Scientist: The target is a DUF2577 domain-containing protein from Clostridium.

Target sequence: MFKDRENIAPPNFLIGKVVTLDPIKISINNGAAYFTEGQNLKVCETLKTMTGTIIVNGESQTFSIKRDLNENDEILCFPLNNKYFIAFDKI

Starting nanobody, numbered sequentially: QVQLQESGGGLVQAGGSLRLSCTYSGQDVDIFFIGWFRQAPGKERETVATIFFDDDLTQYADAVKGRFTISRDNAKDTVYLEMNSLKPEDTAVYYCASFSIDRYYNYRFNWGQGTQVTVSS

Modelled complex:
């Protein structure tokens, strides 16, 4: 018999809005609550400046990819648990 | 579904204090946070203070920092807003509201009916 596990819905995403950048803070529902990195927000590294190395003609080079995150940008986010939101990516 | 009821509003002289209460009830939801919001005549509703249920982390609007304190009492299913050093610009209808997540990850934002706070100069 199929049962009450008939489906586990995927997590719903929320749209957050960037309020500050240092620290990264987002708001939901027009300021109903705020989620701040270092407190109750975890920010995916892809939203930040990423650095790395690449080999060009046998030599290691460094590179930097700068994300252009700005105030009022919309961020796809979702709750991790009853404490943390994940800021996943800019949309 | 979370249900909320505010109480404790009234008329108070500038510089005075009030304590608002928000009792909440409901089944089959996890409350993520409860907040106090206010709306003055002719203005948009604004956040006053928020308390997160996991760890009692609190947040305040800049206009009320140092004057207002949000807290909760789990034994009484009640969230409080202690308002000190009240100013005429604090005059508004104050609402409590909850943000909850059900087992299907649907977000629910539920509002109380509101309680009037009037601060005379």
């Amino acid at each position: 018999m199929f049962k009450d596990r008939e489906n586990i819905a995927p997590p719903n995403f929320l749209i957050g809005k960037v309020v500050t950048l240092d620290p990264i803070k987002i708001s939901i529902n027009n300021g109903a609550a705020y989620f701040t990195e270092g407190q109750n927000l975890k920010v995916c590294e892809t939203l930040k400046t990423m650095t790395g190395t690449i080999i060009v003609n046998g030599e290691s080079q460094t590179f930097s990819i700068k994300r252009d995150l700005n105030e009022n940008d919309e961020i796809l986010c979702f709750p991790l648990n009853n404490k943390y939101f994940i800021a996943f990516d800019k949309i | 579904q979370v249900q909320l009821q505010e109480s404790g509003g009234g008329l108070v002289q500038a510089g005075g204090s009030l304590r608002l209460s928000c009792t909440y009830s409901g089944q089959d939801v996890d409350i993520f946070f409860i907040g106090w919001f206010r709306q003055a005549p002719g203005k948009e509703r604004e956040t006053v203070a928020t308390i997160f249920f996991d760890d009692d982390l609190t947040q305040y609007a800049d206009a009320v920092k140092g004057r207002f304190t949000i807290s909760r009492d789990n034994a009484k299913d009640t969230v409080y807003l202690e308002m000190n050093s009240l100013k005429p610009e604090d005059t508004a209808v104050y609402y409590c509201a909850s943000f909850s997540i059900d087992r299907y990850y649907n977000y629910r934002f539920n509002w109380g009916q509101g309680t009037q706070v009037t601060v005379s100069s």

Colleague: Every structure and effect on binding here is computed from a model of the interface, not measured.

Scientist: The first design makes F32L and D55Q in the binder. F32 rests against the target's P79, N81, N82 and F85, and D55 forms a salt bridge with its K83. Where does this land relative to the start?

Colleague: On par in the predictions, so the start stays. L32 keeps only the target's N82 and F85, and Q55 has no lasting contact. Apparently neither the ring nor that salt bridge is essential.

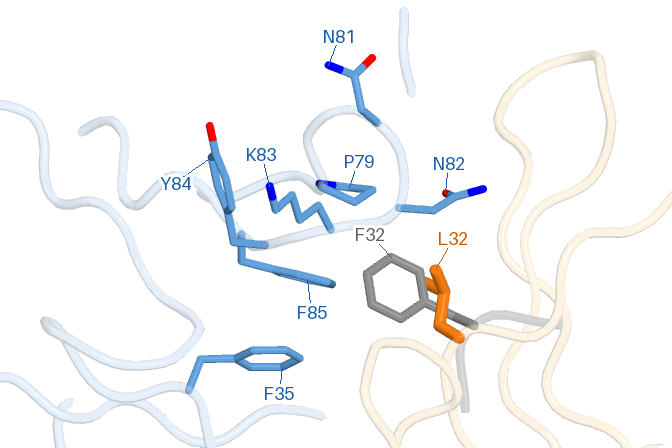
F32L near the target's P79, N82 and F85, with the old side chain gray, the new one orange and target residues blue. Throughout, dashed lines are the polar contacts of just the one model drawn; the discussion ignores those that don't recur across predictions.

Scientist: Q59 lies against the target's Y34 and hydrogen-bonds to its backbone. Y107 bonds to the target's N12 backbone and touches L14 and P79. With Q59I and Y107W, does the binder hold on differently?

Colleague: Yes, it is predicted to lose hold, and no reliable pose emerges. Isoleucine cannot make glutamine's side-chain hydrogen bond, and tryptophan may be too bulky, but either could be responsible.

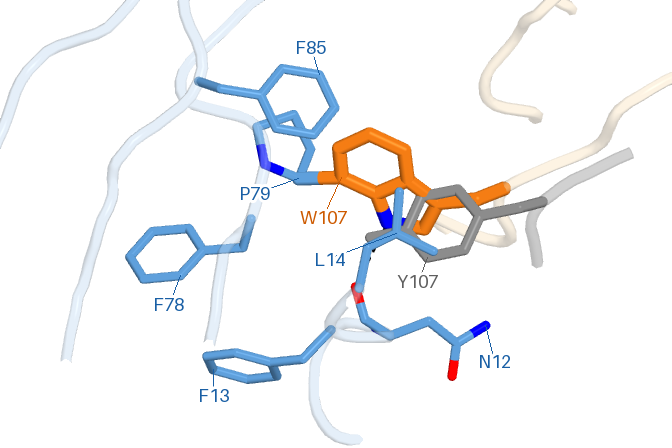
Y107W beside the target's N12, L14 and P79.

Scientist: Next are I31V, I101V, N106R and Y107I. I31 has no lasting contact, I101 grazes the target's P79, N106 grazes its N12, and Y107 sits as before. Does binding survive intact?

Colleague: Yes, and it is predicted to improve, making this the best design so far. On the target, V31 brushes N82, V101 settles against P79, and R106 reaches P10. I107 keeps N12, L14 and P79 without tyrosine's hydrogen bond. Compact hydrophobic side chains may seat CDR3 better, though no single substitution can take the credit.

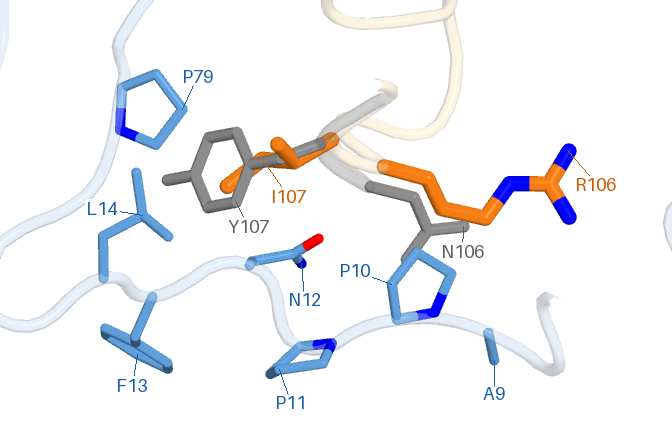
Y107I and N106R near the target's P10, N12, L14 and P79, with the old binder laid onto the new pose.

Scientist: F33, in CDR1, contacts the target's I28 and A33. Does F33W improve binding?

Colleague: No, predicted binding worsens. W33 touches the target's A32 and A33 but loses I28, suggesting the larger ring fits this hydrophobic spot poorly.

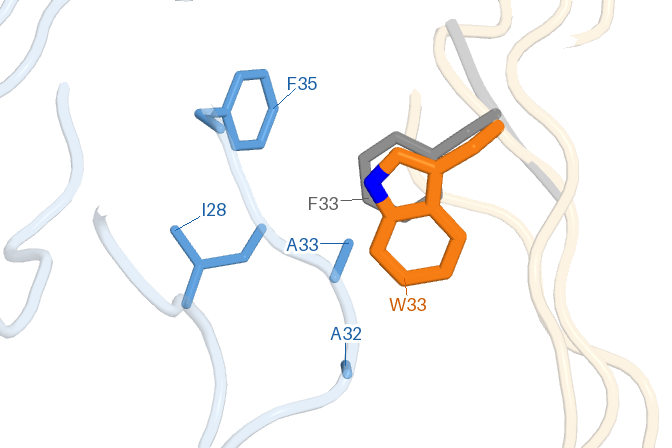
F33W among the target's I28, A32, A33 and F35.

Scientist: F32 now spans the target's F35, P79, N82, K83, Y84 and F85. Where does F32A land?

Colleague: Level with the best design so far, by prediction, so it is not kept. A32 touches only the target's N82, while the binder's D54 gains a salt bridge to K83 and its I107 reaches F85. Those gains may offset the ring, or its many contacts may be worth little.

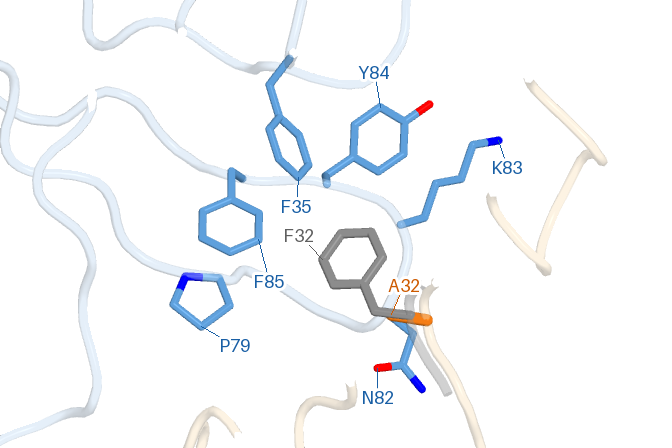
F32A near the target's P79, N82 and F85.

Scientist: What about D30R, F32Y, L57I and V101D? F32 has that broad footprint, and on the target D30 skims N82, L57 skims N40 and V101 meets P79. Does the hold change?

Colleague: Yes, the computed hold weakens, and the binder cannot be placed with confidence. Putting aspartate's charge against a nonpolar proline is one plausible cost among these substitutions.

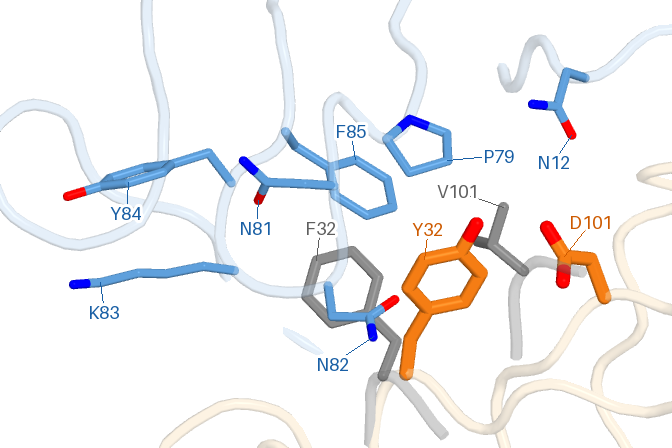
F32Y and V101D near the target's P79, N82 and F85.

Scientist: Does binding survive F32T, replacing that same widely contacting ring?

Colleague: Yes, and the prediction improves, so this is the best design so far. T32 touches the target's N82 and hydrogen-bonds to its backbone, and the binder's D30 also settles against N82. The D54 and I107 gains seen with alanine recur, so the hydroxyl's bond probably makes the difference.

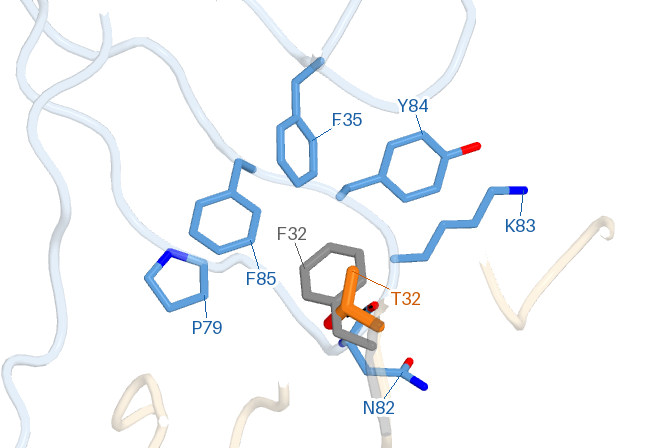
F32T beside the target's N82, K83 and F85.

Scientist: Now T50N, V101A, R106H and I107F. On the target, T50 grazes A32 and A33, V101 contacts P79 and N82, and R106 meets P10. I107 nestles among F13, L14, P79 and F85, sharing a backbone hydrogen bond with P11. Does binding improve?

Colleague: No, it is predicted to worsen. New hydrogen bonds reach the target backbone from N50 to A32, H106 to A9 and P10, and F107 to N12. But A101 loses contact, F107 keeps only P79 of that hydrophobic patch, and T32 loses its bond. The new bonds seemingly cannot repay these losses.

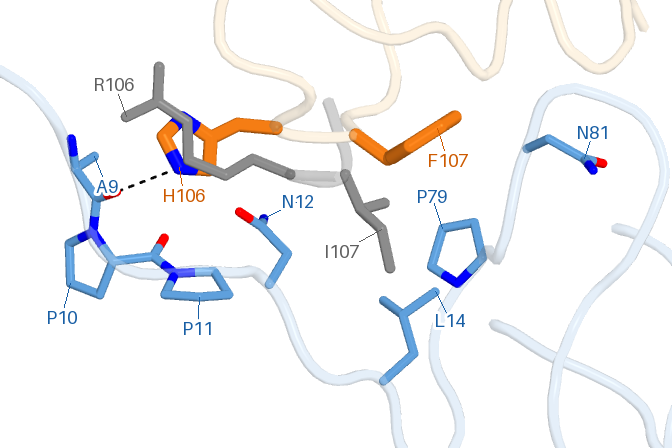
I107F and R106H near the target's A9, P10, N12 and P79.

Scientist: F33 lies against the target's I28, A33 and F35, and V101 against its P79 and N82. Where do F33Y and V101K land?

Colleague: Far below the best design so far in predicted binding, with no dependable pose. Both add polar groups at largely nonpolar contacts, which may be costly to bury.

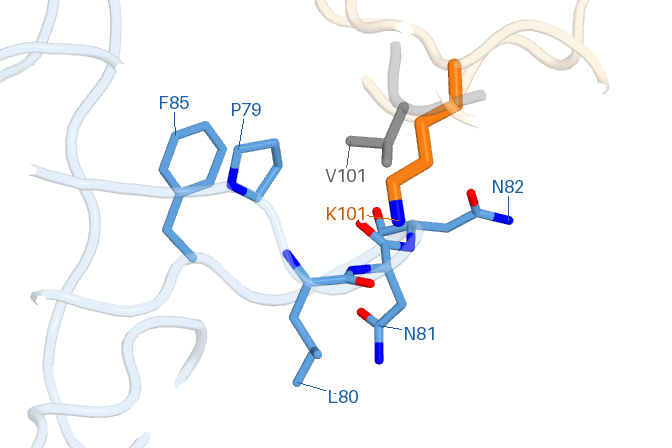
V101K near the target's P79, N82 and F85.

Scientist: D54, in CDR2, forms a salt bridge with the target's K83. Does D54H change the hold?

Colleague: Not really; the prediction is about the same, and it is not kept. H54 still lies against that lysine without the salt bridge, so the charge pairing seems dispensable.

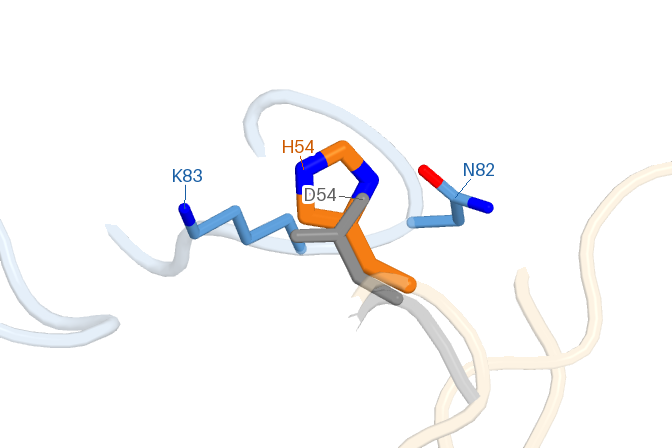
D54H beside the target's N82 and K83.

Scientist: R106 contacts the target's P10, and I107 has its hydrophobic patch and backbone bond to the target's P11. Does binding survive R106N with I107P?

Colleague: No, it weakens in the model. N106 hydrogen-bonds to the target's N12, while P107 touches only N12 and L14. Proline has no backbone NH and less reach, which could explain the lost bond and shrunken contact.

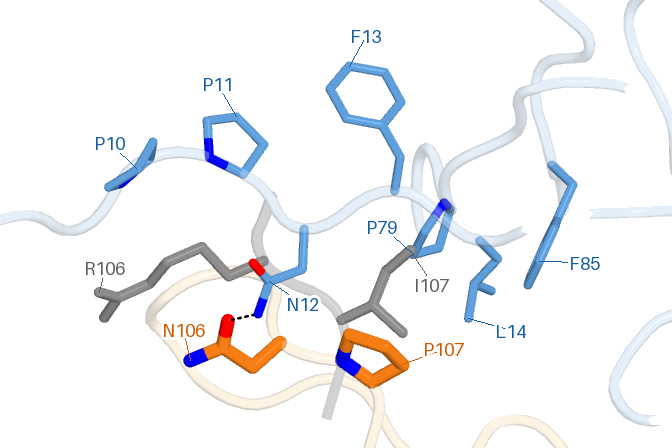
I107P and R106N near the target's P10, P11, N12 and L14.

Scientist: Does I107P improve binding when paired with V101I, enlarging the valine against the target's P79 and N82?

Colleague: No, predicted binding is far worse. P107 again touches only the target's N12 and L14, and I101 keeps just P79. The binder's D30 and T32 also lose their N82 contact and bond, respectively, so CDR1 may be disturbed as well as CDR3.

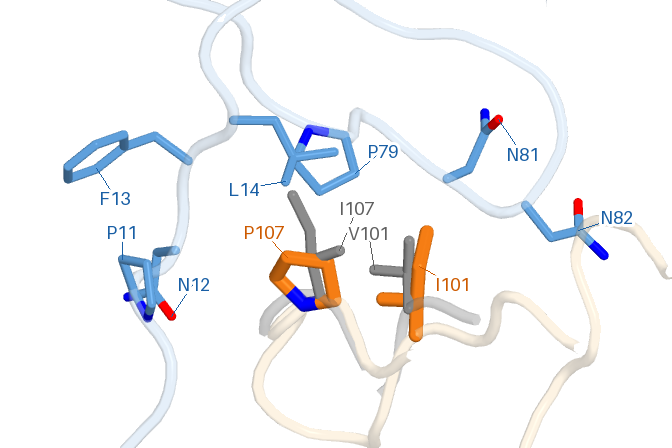
I107P and V101I near the target's N12, L14, P79 and N82.

Scientist: D30 rests on the target's N82. Where does D30H land?

Colleague: Below the best design so far, as computed. H30 still touches that asparagine, while V101 loses it. V101 does so with the neutral D54H too, so the contacts do not explain the drop.

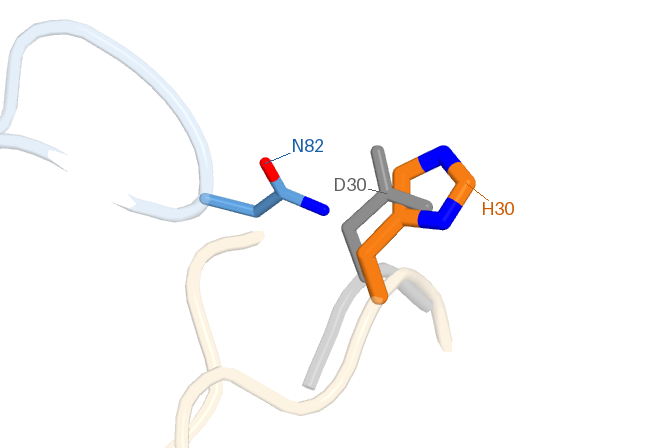
D30H beside the target's N82.

Scientist: F109, in CDR3, touches the target's N29. Does the binder hold on differently with F109W?

Colleague: Yes, it is expected to hold better, and becomes the best design so far. W109 keeps the target's N29 and adds A32, and V101 gains the target's F85. The broader ring probably covers surface that phenylalanine leaves open.

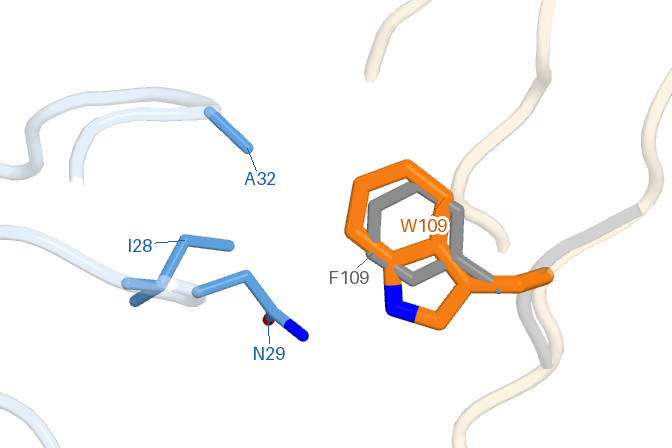
F109W beside the target's I28, N29 and A32.

Scientist: D30 now only brushes the target's N82. Does binding survive D30E?

Colleague: Yes, intact but no better in the prediction, so D30 stays. E30 makes the same faint contact, as might be expected of a similar acid at the rim.

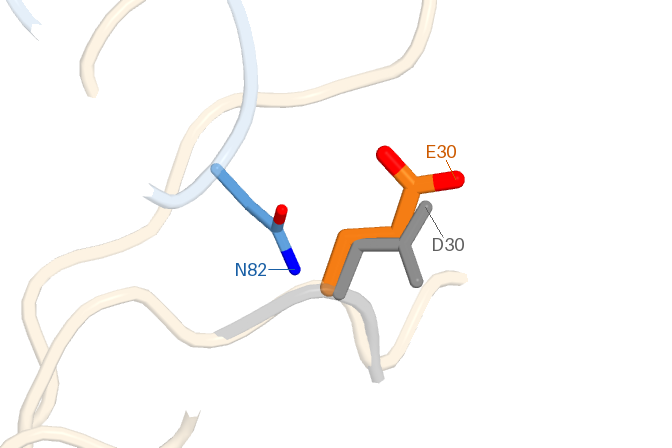
D30E beside the target's N82.

Scientist: V29 has no lasting target contact, and D54 pairs with the target's K83. Do V29G and D54H improve binding?

Colleague: Yes, by prediction, and both join the best design so far. The backbones of G29 and V31 now hydrogen-bond to the target's N82, while H54 leans on K83. Since D54H alone is neutral in an earlier design, glycine is the likelier cause, perhaps letting CDR1 bend toward N82.

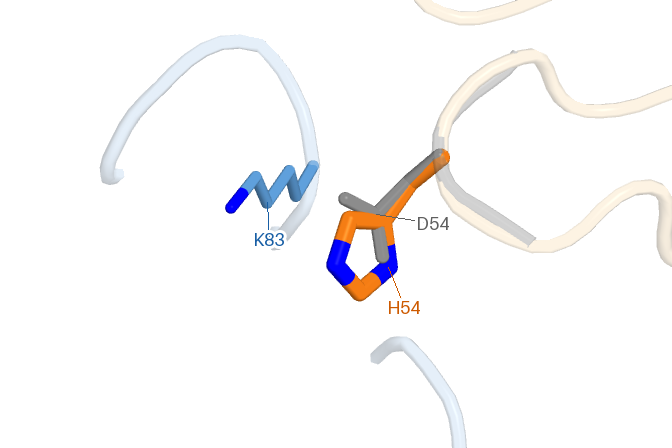
D54H beside the target's K83.

Scientist: F33 and F52 both contact the target's A33 and F35, and F33 also reaches its I28. Where do F33V and F52L land?

Colleague: Far below in predicted binding, with no trustworthy placement. Both substitutions stay hydrophobic but shrink, so this surface may need the area of the rings.

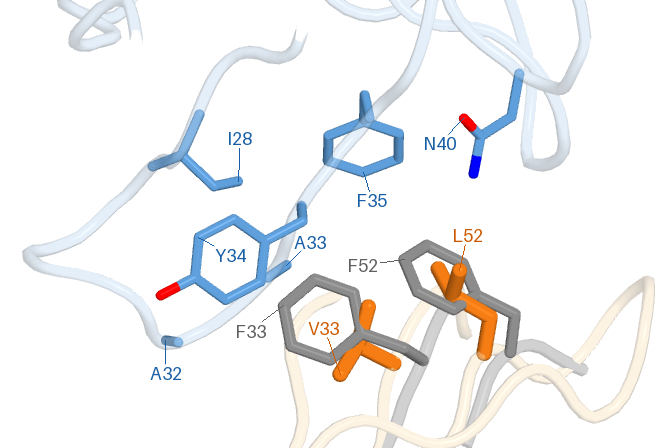
F52L and F33V near the target's I28, A33 and F35.

Scientist: Does the hold change with F52M and I107V, replacing that ring on the target's A33 and F35 and the isoleucine in its L14 patch?

Colleague: Yes, the modelled hold is far weaker. On the target, M52 keeps only F35, and V107 merely skims N12, L14 and P79. The binder's F33, F99 and R106 lose I28, L14 and P10, respectively. Underfilling both sites may loosen the whole interface.

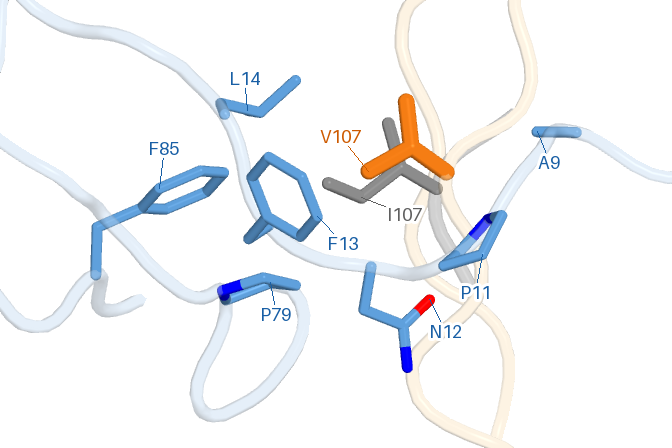
I107V near the target's N12, L14, P79 and F85.

Scientist: Take G29V, D30E, V101I and I107P. G29 bonds to the target's N82, which D30 grazes. V101 contacts the target's P79, N81, N82 and F85, and I107 fills its usual patch. Does binding survive?

Colleague: No, it is predicted to weaken greatly. E30 gains a hydrogen bond to the target's N82, but the bonds from positions 29, 31 and 32 vanish. I101 keeps only the target's P79, and P107 only L14. Both CDR1 and CDR3 appear to lose their fit.

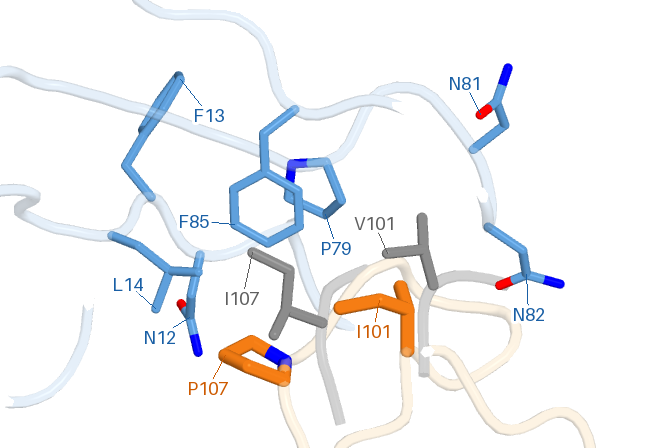
I107P and V101I near the target's L14, P79, N82 and F85.

Scientist: Which design is best overall?

Colleague: The one completed by V29G and D54H, which also carries I31V, F32T, I101V, N106R, Y107I and F109W. It is predicted to bind far better than the start, with moderate confidence in its interface.

Final sequence: QVQLQESGGGLVQAGGSLRLSCTYSGQDGDVTFIGWFRQAPGKERETVATIFFHDDLTQYADAVKGRFTISRDNAKDTVYLEMNSLKPEDTAVYYCASFSVDRYYRIRWNWGQGTQVTVSS

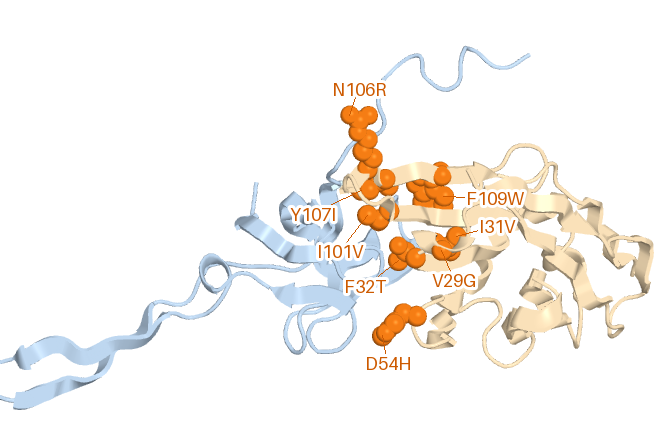
The final complex, with the target pale blue, the binder pale orange and side chains that differ from the start as orange spheres.

Scientist: What does this target want from a binder?

Colleague: The predictions favor closely fitted hydrophobic side chains. The binder's V101 and I107 cover the target's patch around L14, P79 and F85, alongside the untested F99. Phenylalanines at 33 and 52 cover the target's I28, A33 and F35, and tryptophan at 109 spans its N29 and A32.

The target's N82 favors hydrogen bonds from CDR1, with glycine at 29 and threonine at 32. The binder's Q59 and T47 bond to the target backbone at Y34 and G31, though neither is tested alone. Salt bridges to the target's K83 appear optional.

The predictions disfavor tryptophan at 33 and histidine at 30. With less certainty, since these come in combinations, they also argue against charge at 101, proline or valine at 107, and smaller side chains at 33 and 52.